The target is a gamma carbonic anhydrase family protein from Eubacteriales.

Target sequence: MKKPQIDEQAVVADGAVVLGDVTIEKNASIWYNAVIRGDVNSISIGEGTNIQDLAVLHVDADAPLSIGKNVTIGHGAILHGCTIQDQALIGMGAIVLNGAKIGKGSMIAAGALVPQNTVVPDGALYMGNPAKFRRMLTEEELTANLKNAANYIKESKDLNN

Starting binder: GAEGERIAEELEAEFQRLVAAAVAEPSLETFRQMKDVVEKMKPYVDPEDVPDAYELYKVLFKKYLREEAERLGLN

This is the structural model for those sequences.
């Protein structure tokens, strides 16, 4: 099994499990008891992204997991073989299945289930099970999501101290 | 009812298929199809759950025009 490649400026909290073909870029943070397992395919986690408590990231042999920059993956979210573009926010407890593509700056509401191969447009809000388009995010919401990601970068530095 | 919920689910799936098509390549035909699906959907869903096809189309088309301008050097 390949060893994870974790940038020296990334943070992995106590209890987190990171195994296999996983790349974690600078200023990314992996929080308490998250499980990230790149055993049968690759997982990439972009600069400044936060993977919050108890999140599960996994893959299938034909479905890698790619997460862009400054993404927020909420507590207890489950991501399986999907693509999450920059600045997206995945709400706590959401499930995102193989082949789903979550556009830049989009948001998946808490508890939503995004079925396989779903395309979520940039800046869209999706909610529910199955997740459906609700509306476009406002500029204020987009800014708040970016600020949230930036706050997680700051908070993660205390974990190293 | 159950039949109305099934019809709503089928129409919502069709709407999402059109969203995926429009993300790949926006067009006025795709927008017309989205609008038609939304009109068929209205009797079966609460008014607050009706997708705003026009707002979504505007965002997709703006992105397309921006990308086309970059491809053509018209920034």
């Amino acid at each position: 099994m390949k060893k994870p490649q974790i940038d020296e400026q990334a943070v992995v909290a106590d209890g987190a499990v990171v195994l296999g073909d996983v790349t974690i870029e600078k200023n990314a943070s992996i929080w308490y008891n998250a499980v990230i397992r790149g055993d049968v395919n690759s997982i990439s986690i972009g600069e400044g992204t936060n993977i919050q408590d108890l999140a599960v990231l996994h893959v299938d042999a034909d479905a890698p997991l790619s997460i862009g920059k400054n993404v927020t993956i909420g507590h207890g979210a489950i991501l399986h073989g999907c693509t999450i573009q920059d600045q997206a926010l995945i709400g706590m407890g959401a499930i995102v299945l193989n082949g789903a593509k979550i556009g830049k700056g989009s948001m998946i509401a808490a508890g939503a289930l995004v079925p396989q191969n779903t395309v979520v447009p940039d800046g869209a809000l999706y909610m529910g099970n199955p997740a459906k388009f609700r509306r476009m995010l406002t500029e204020e919401e987009l800014t708040a999501n970016l600020k949230n990601a930036a706050n997680y970068i700051k908070e993660s530095k205390d974990l190293n101290n | 009812g159950a039949e109305g919920e099934r019809i709503a689910e089928e129409l919502e799936a069709e709407f999402q298929r059109l969203v995926a098509a429009a993300v790949a390549e926006p067009s006025l035909e795709t927008f017309r199809q989205m609008k038609d699906v939304v009109e068929k959907m209205k009797p079966y869903v609460d008014p607050e759950d009706v997708p705003d096809a026009y707002e979504l189309y505007k965002v997709l088309f703006k992105k397309y025009l921006r990308e086309e301008a970059e491809r053509l050097g018209l920034n």

All structures and binding effects described here are computed, and however plausible they seem, none has been measured.

The first variant changes the binder's alanine 20 to tyrosine and leucine 56 to tryptophan. Ala20, in helix 1, rests against target Val119, and Leu56, in helix 3, against target Pro121, Phe133 and Met136. Predicted binding is much weaker than for the parent, the best design so far, and no reliable placement emerges. Either large ring could crowd a close nonpolar fit.

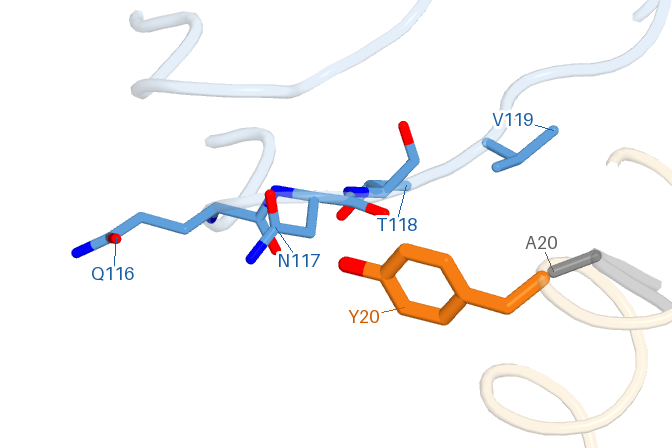
Alanine 20 to tyrosine, overlaid on the parent's pose near target Asn117, Thr118 and Val119, with the old side chain gray, the new one orange and target residues blue. Dashes in these pictures mark polar contacts in a single prediction; some don't hold up in repeat predictions, and the text doesn't count them.

The next changes glutamate 12 to glycine and leucine 60 to tryptophan. Glu12 lies against target Lys132 and forms a salt bridge with it, while Leu60 touches target Pro121. Predicted affinity falls steeply, and the pose becomes uncertain. Lost charge, a more flexible helix or the bulky indole could each contribute.

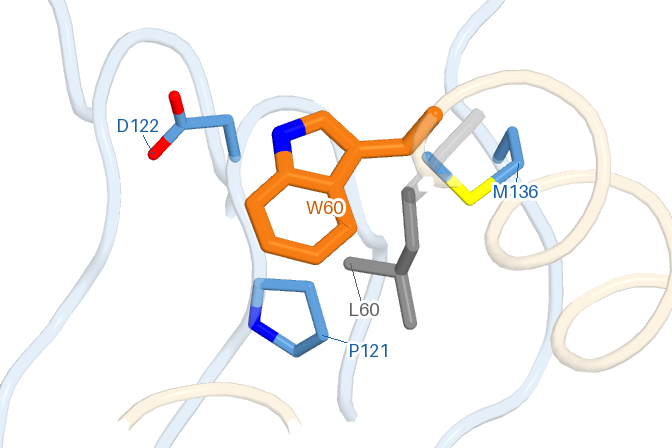
Leucine 60 to tryptophan, overlaid on the parent's pose, with target Pro121, Asp122 and Met136.

Glutamine 16 to serine alters a helix 1 residue that hydrogen bonds to the target's Val119 backbone and Tyr126, and also leans on the tyrosine. The variant ranks lower, with no dependable pose. Serine is probably too short to make the same bonds.

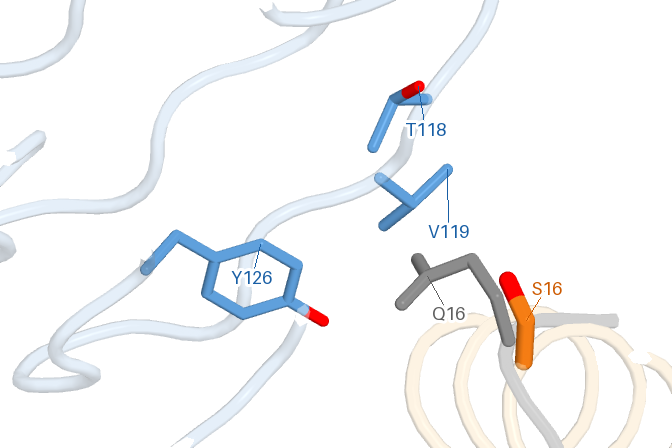
Glutamine 16 to serine, with target Thr118, Val119 and Tyr126.

Valine 19 to methionine comes with lysine 63 to glutamate. Val19 contacts target Pro121, and Lys63 lies against target Asp122. This pair badly underperforms in silico and cannot be placed with confidence. Methionine may be too long for the site, or glutamate may repel the aspartate.

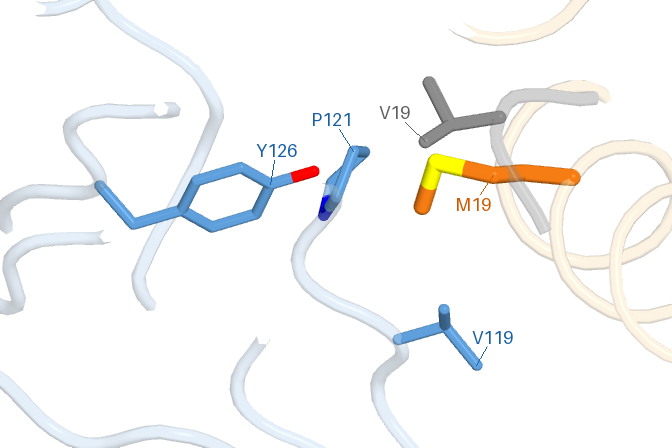
Valine 19 to methionine, with target Val119, Pro121 and Tyr126.

Glutamine 16 to aspartate replaces the partner of target Val119 and Tyr126, while glutamate 55 to glutamine alters a helix 3 contact with target Met136. Predicted affinity decreases, and the binding mode is unresolved. Aspartate lacks glutamine's reach and its hydrogen bond donor, though the two substitutions are not separated here.

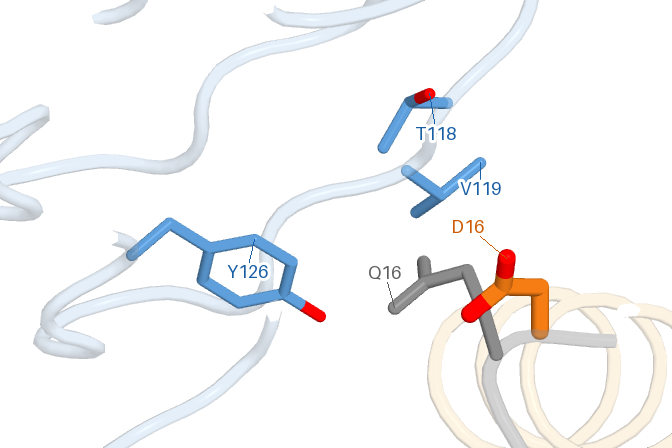
Glutamine 16 to aspartate, with target Thr118, Val119 and Tyr126.

Another variant combines glutamate 55 to asparagine with lysine 63 to threonine, at the contacts with target Met136 and Asp122 respectively. It ranks far lower and yields no trustworthy complex. Both replacements are shorter and less suited to a helix, so reach or helical stability may suffer.

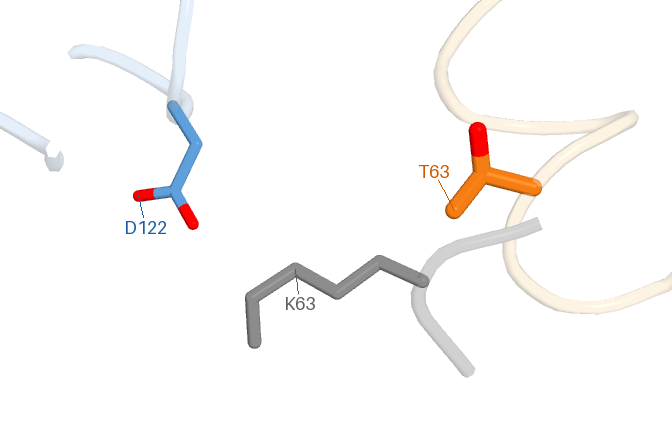
Lysine 63 to threonine, overlaid on the parent's pose, with target Asp122.

Valine 23 to arginine changes a helix 1 residue nestled against target Val119 and Pro121. Predicted binding is far weaker, with the binder's position in doubt. A long, charged side chain probably fits poorly against this nonpolar stretch of loop.

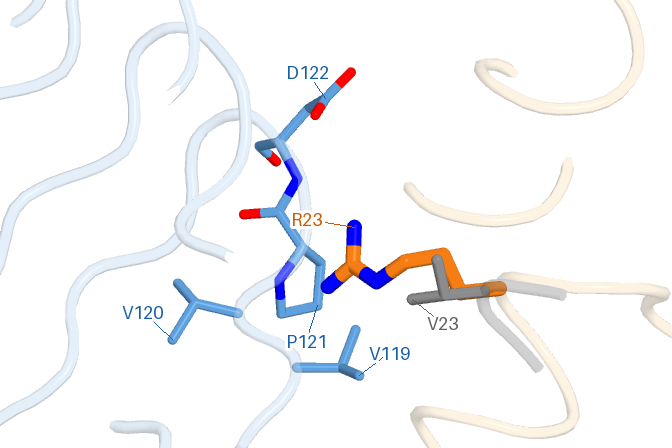
Valine 23 to arginine, overlaid on the parent's pose, with target Val119, Val120, Pro121 and Asp122.

Glutamine 16 to aspartate, at the contact with target Val119 and Tyr126, is now paired with phenylalanine 31 to alanine. Phe31, in helix 2, has no lasting contact with the target. Predicted affinity falls sharply, and no clear pose is found. Besides the change in hydrogen bonding, removing the ring might loosen the binder's own fold.

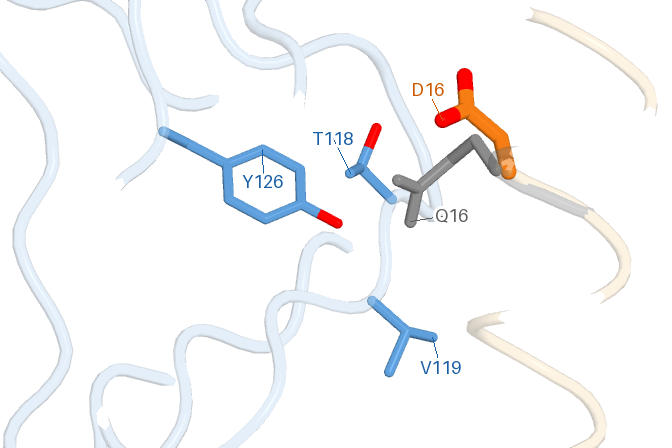
Glutamine 16 to aspartate, with target Thr118, Val119 and Tyr126.

Glutamine 16 to tryptophan and lysine 63 to asparagine alter the contacts with target Val119 and Tyr126 on one helix and target Asp122 on another. The variant ranks well below the parent, and its placement is unreliable. The indole may be hard to accommodate, and asparagine gives up a positive charge beside an acid.

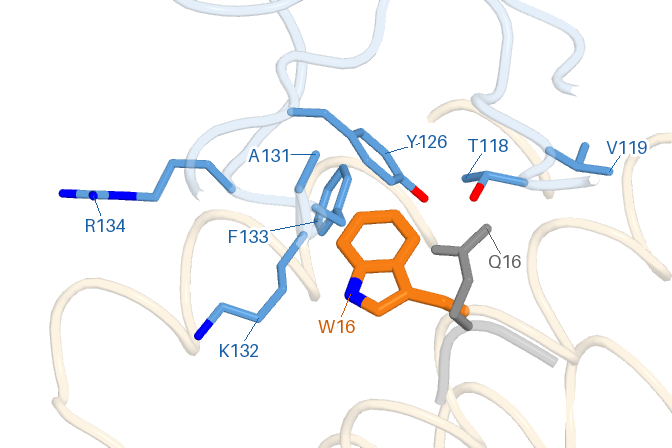
Glutamine 16 to tryptophan, overlaid on the parent's pose, with target Val119, Tyr126 and residues 131 to 134.

Glutamine 16 to tryptophan is then made alone, at the same site beside target Val119 and Tyr126. Predicted affinity decreases greatly, again without a settled pose. This substitution is thus sufficient for a large loss, probably because a rigid ring cannot reproduce the amide's bonds.

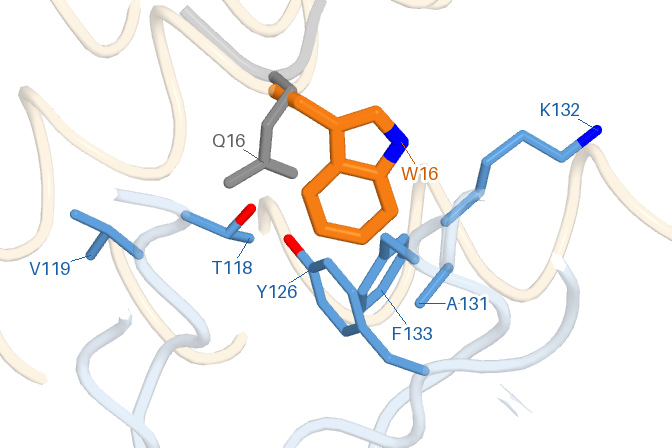
Glutamine 16 to tryptophan, overlaid on the parent's pose, with target Val119, Tyr126 and residues 131 to 133.

Glutamine 16 to asparagine keeps the amide that bonds to target Val119 and Tyr126 but shortens its stem by one carbon. The design underperforms in silico, and its docking is uncertain. Reach appears to matter as well as the functional group.

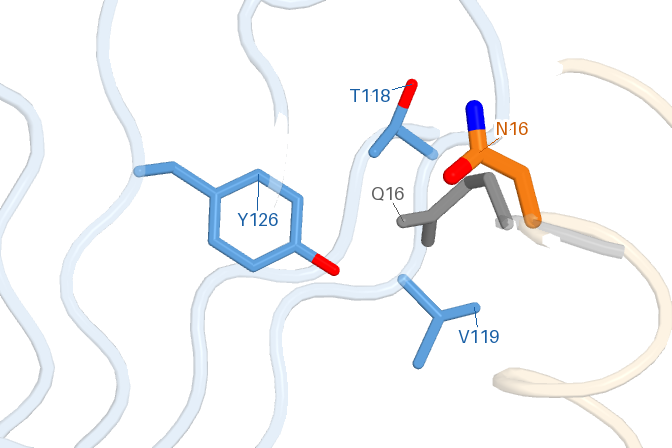
Glutamine 16 to asparagine, with target Thr118, Val119 and Tyr126.

Glutamine 16 to aspartate, by itself, puts an acid at that contact with target Val119 and Tyr126. Predicted binding is much weaker, and no convincing pose appears. Aspartate fares worse than the similarly sized asparagine, suggesting a further penalty for charge or for the missing donor. Why the loss is milder alongside Gln55 remains unexplained.

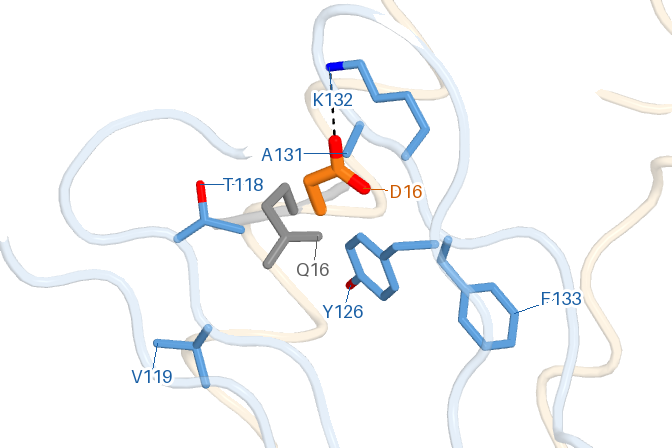
Glutamine 16 to aspartate, with target Val119, Tyr126 and residues 131 to 133.

Valine 19 to aspartate accompanies leucine 56 to methionine. Both original residues touch target Pro121, and Leu56 also meets target Phe133 and Met136. Predicted affinity falls a long way, leaving the complex ill defined. Burying a carboxylate against proline would be costly, but methionine may share the responsibility.

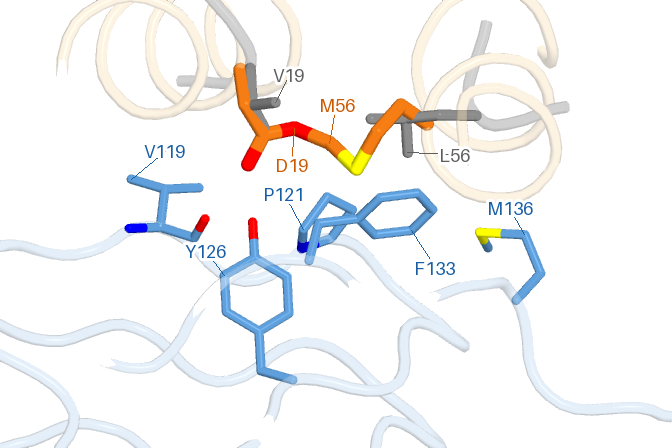
Valine 19 to aspartate and leucine 56 to methionine, overlaid on the parent's pose, with target Pro121, Tyr126, Phe133 and Met136.

Glutamine 16 to serine, at the contact with target Val119 and Tyr126, is combined with aspartate 52 to leucine. Asp52, in helix 3, only grazes target Phe133. Predicted affinity rises, and this variant becomes the parent. The binder shifts: Ser16 makes no persistent contact, Leu52 settles against target Arg134, and binder Asp49 gains a salt bridge to target Lys132. Binder Phe15 and Pro51 leave target Phe133, and Glu12 keeps its salt bridge to Lys132 but loses the close packing. Because Ser16 alone ranks lower, Leu52 makes the difference in this background, perhaps by supporting a pose that does without the glutamine's bonds.

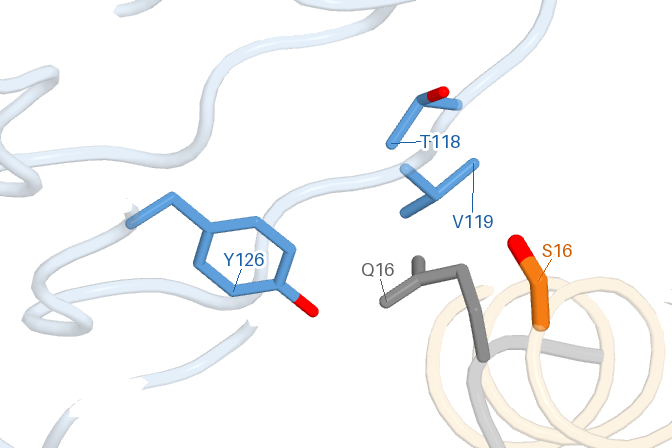
Glutamine 16 to serine, with target Thr118, Val119 and Tyr126.

Leucine 52 to threonine modifies the new contact with target Arg134. Predicted binding is stronger, so the substitution is carried forward. Thr52 touches both Phe133 and Arg134 of the target. A compact, partly polar side chain may suit this strand, where an aromatic ring adjoins a charged group.

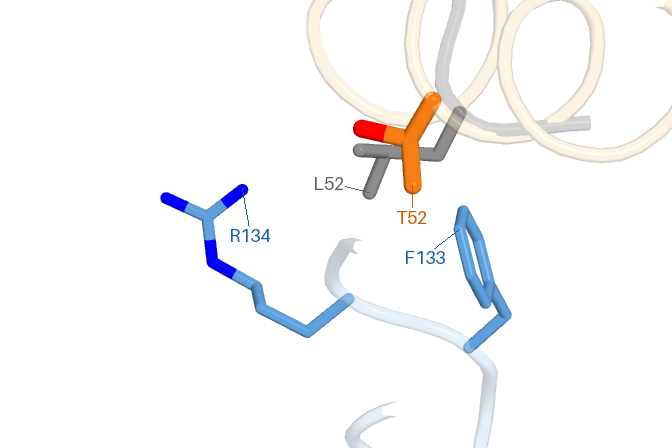
Leucine 52 to threonine, with target Phe133 and Arg134.

Threonine 30 to valine is paired with glutamate 55 to glutamine. Thr30, in helix 2, makes no regular target contact, and Glu55 now lies against target Phe133. The variant ranks far lower. Gln55 still touches Phe133 and Val30 remains off the interface, but the binder moves and Thr52 loses both its contacts. Removing a negative charge near the target's basic strand could be responsible, although neither substitution is isolated.

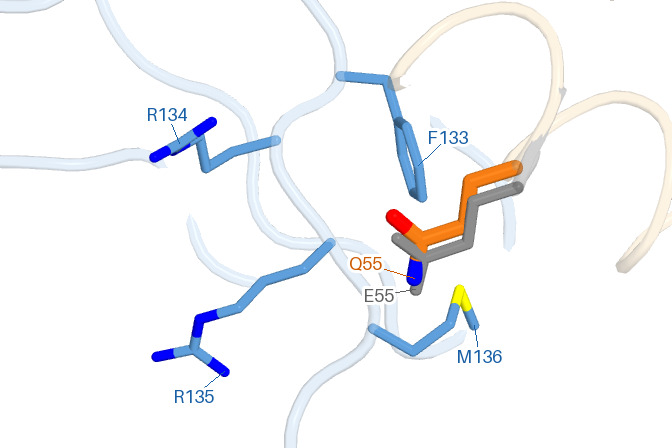
Glutamate 55 to glutamine, with target Phe133, Arg134, Arg135 and Met136.

Glutamate 12 to aspartate shortens the side chain that forms a salt bridge with target Lys132. Predicted affinity decreases steeply, and the pose is no longer dependable. Since the charge is unchanged, lost reach or aspartate's poorer fit in a helix is the likely cause.

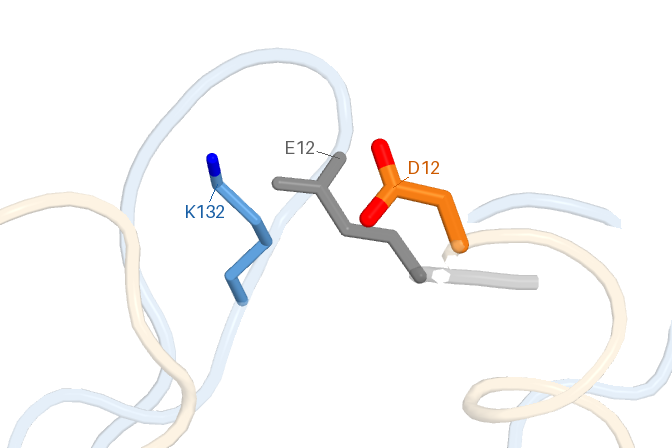
Glutamate 12 to aspartate, overlaid on the parent's pose, with target Lys132.

Glutamine 33 to lysine comes with threonine 52 to lysine. Gln33, in helix 2, has no stable target contact, whereas Thr52 meets target Phe133 and Arg134. The pair heavily underperforms in silico, with no secure placement. Added positive charge, particularly at position 52, may be repelled by target Lys132 and Arg134.

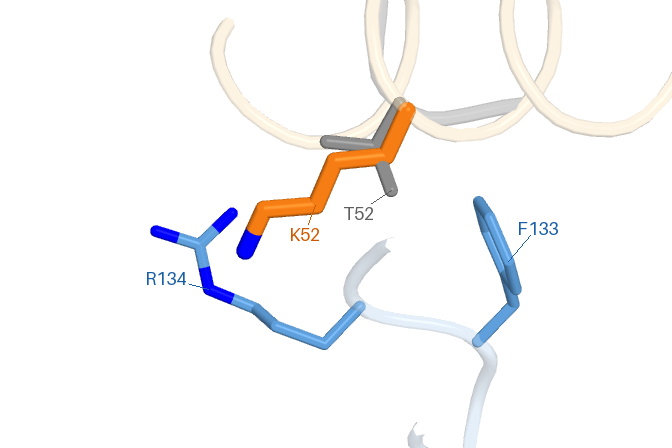
Threonine 52 to lysine, overlaid on the parent's pose, with target Phe133 and Arg134.

Threonine 30 to valine is next joined by proline 51 to alanine, in helix 3. Neither residue steadily touches the target in the parent. This variant outperforms in silico, and both substitutions are kept. The new side chains also stay off the interface, but binder Asp49 gains a salt bridge to target Arg134 while Thr52 loses its contacts. A subtle adjustment of the helices may reposition Asp49, though neither substitution can be credited alone. Evidently the Thr52 contacts are dispensable here, so their loss need not explain the drop seen with Val30 and Gln55.

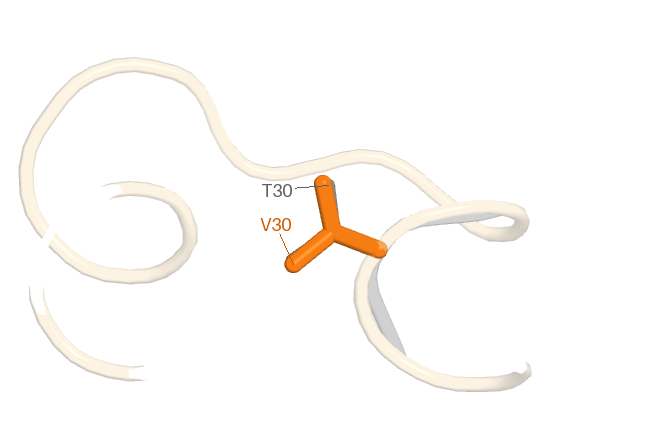
Threonine 30 to valine, with no target residue close enough to be drawn.

That variant is the best overall, carrying Ser16, Val30, Ala51 and Thr52. Its interface is modelled with confidence, and its predicted binding is far stronger than that of the starting design.

Final binder: GAEGERIAEELEAEFSRLVAAAVAEPSLEVFRQMKDVVEKMKPYVDPEDVATAYELYKVLFKKYLREEAERLGLN

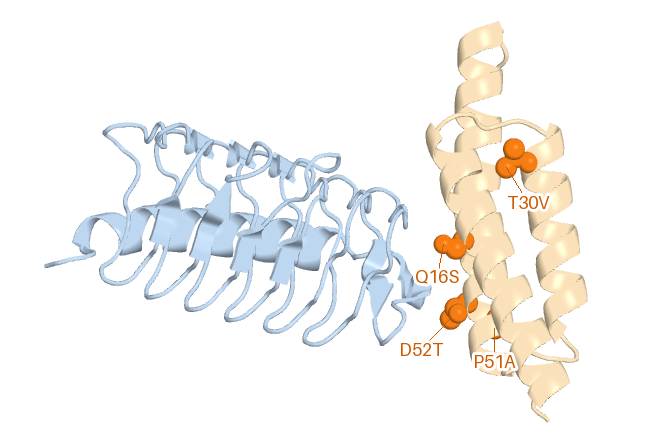
The final complex, with the target pale blue, the binder pale orange and the side chains that differ from the start as orange spheres.

For this target, the predictions favor a close nonpolar fit supported by acidic side chains. Binder Val19, Ala20, Val23 and Leu60 cover the target's Val119 and Pro121 loop, while Leu56 meets target Phe133 and Val59 meets target Met136. Small to medium aliphatic residues suit these positions. Variants that introduce large rings or charges among them rank much lower, although only Arg23 is tested alone.

Binder Glu12 and Asp49 pair with target Lys132, and Asp49 also pairs with target Arg134. Position 12 favors glutamate over the shorter aspartate, and glutamate is the safest choice at 55, against target Phe133. Position 52 favors threonine over leucine, and added positive charge there looks best avoided. Position 16 depends on the pose: glutamine beats every single replacement tried in the starting arrangement, yet serine serves once position 52 changes and the binder shifts.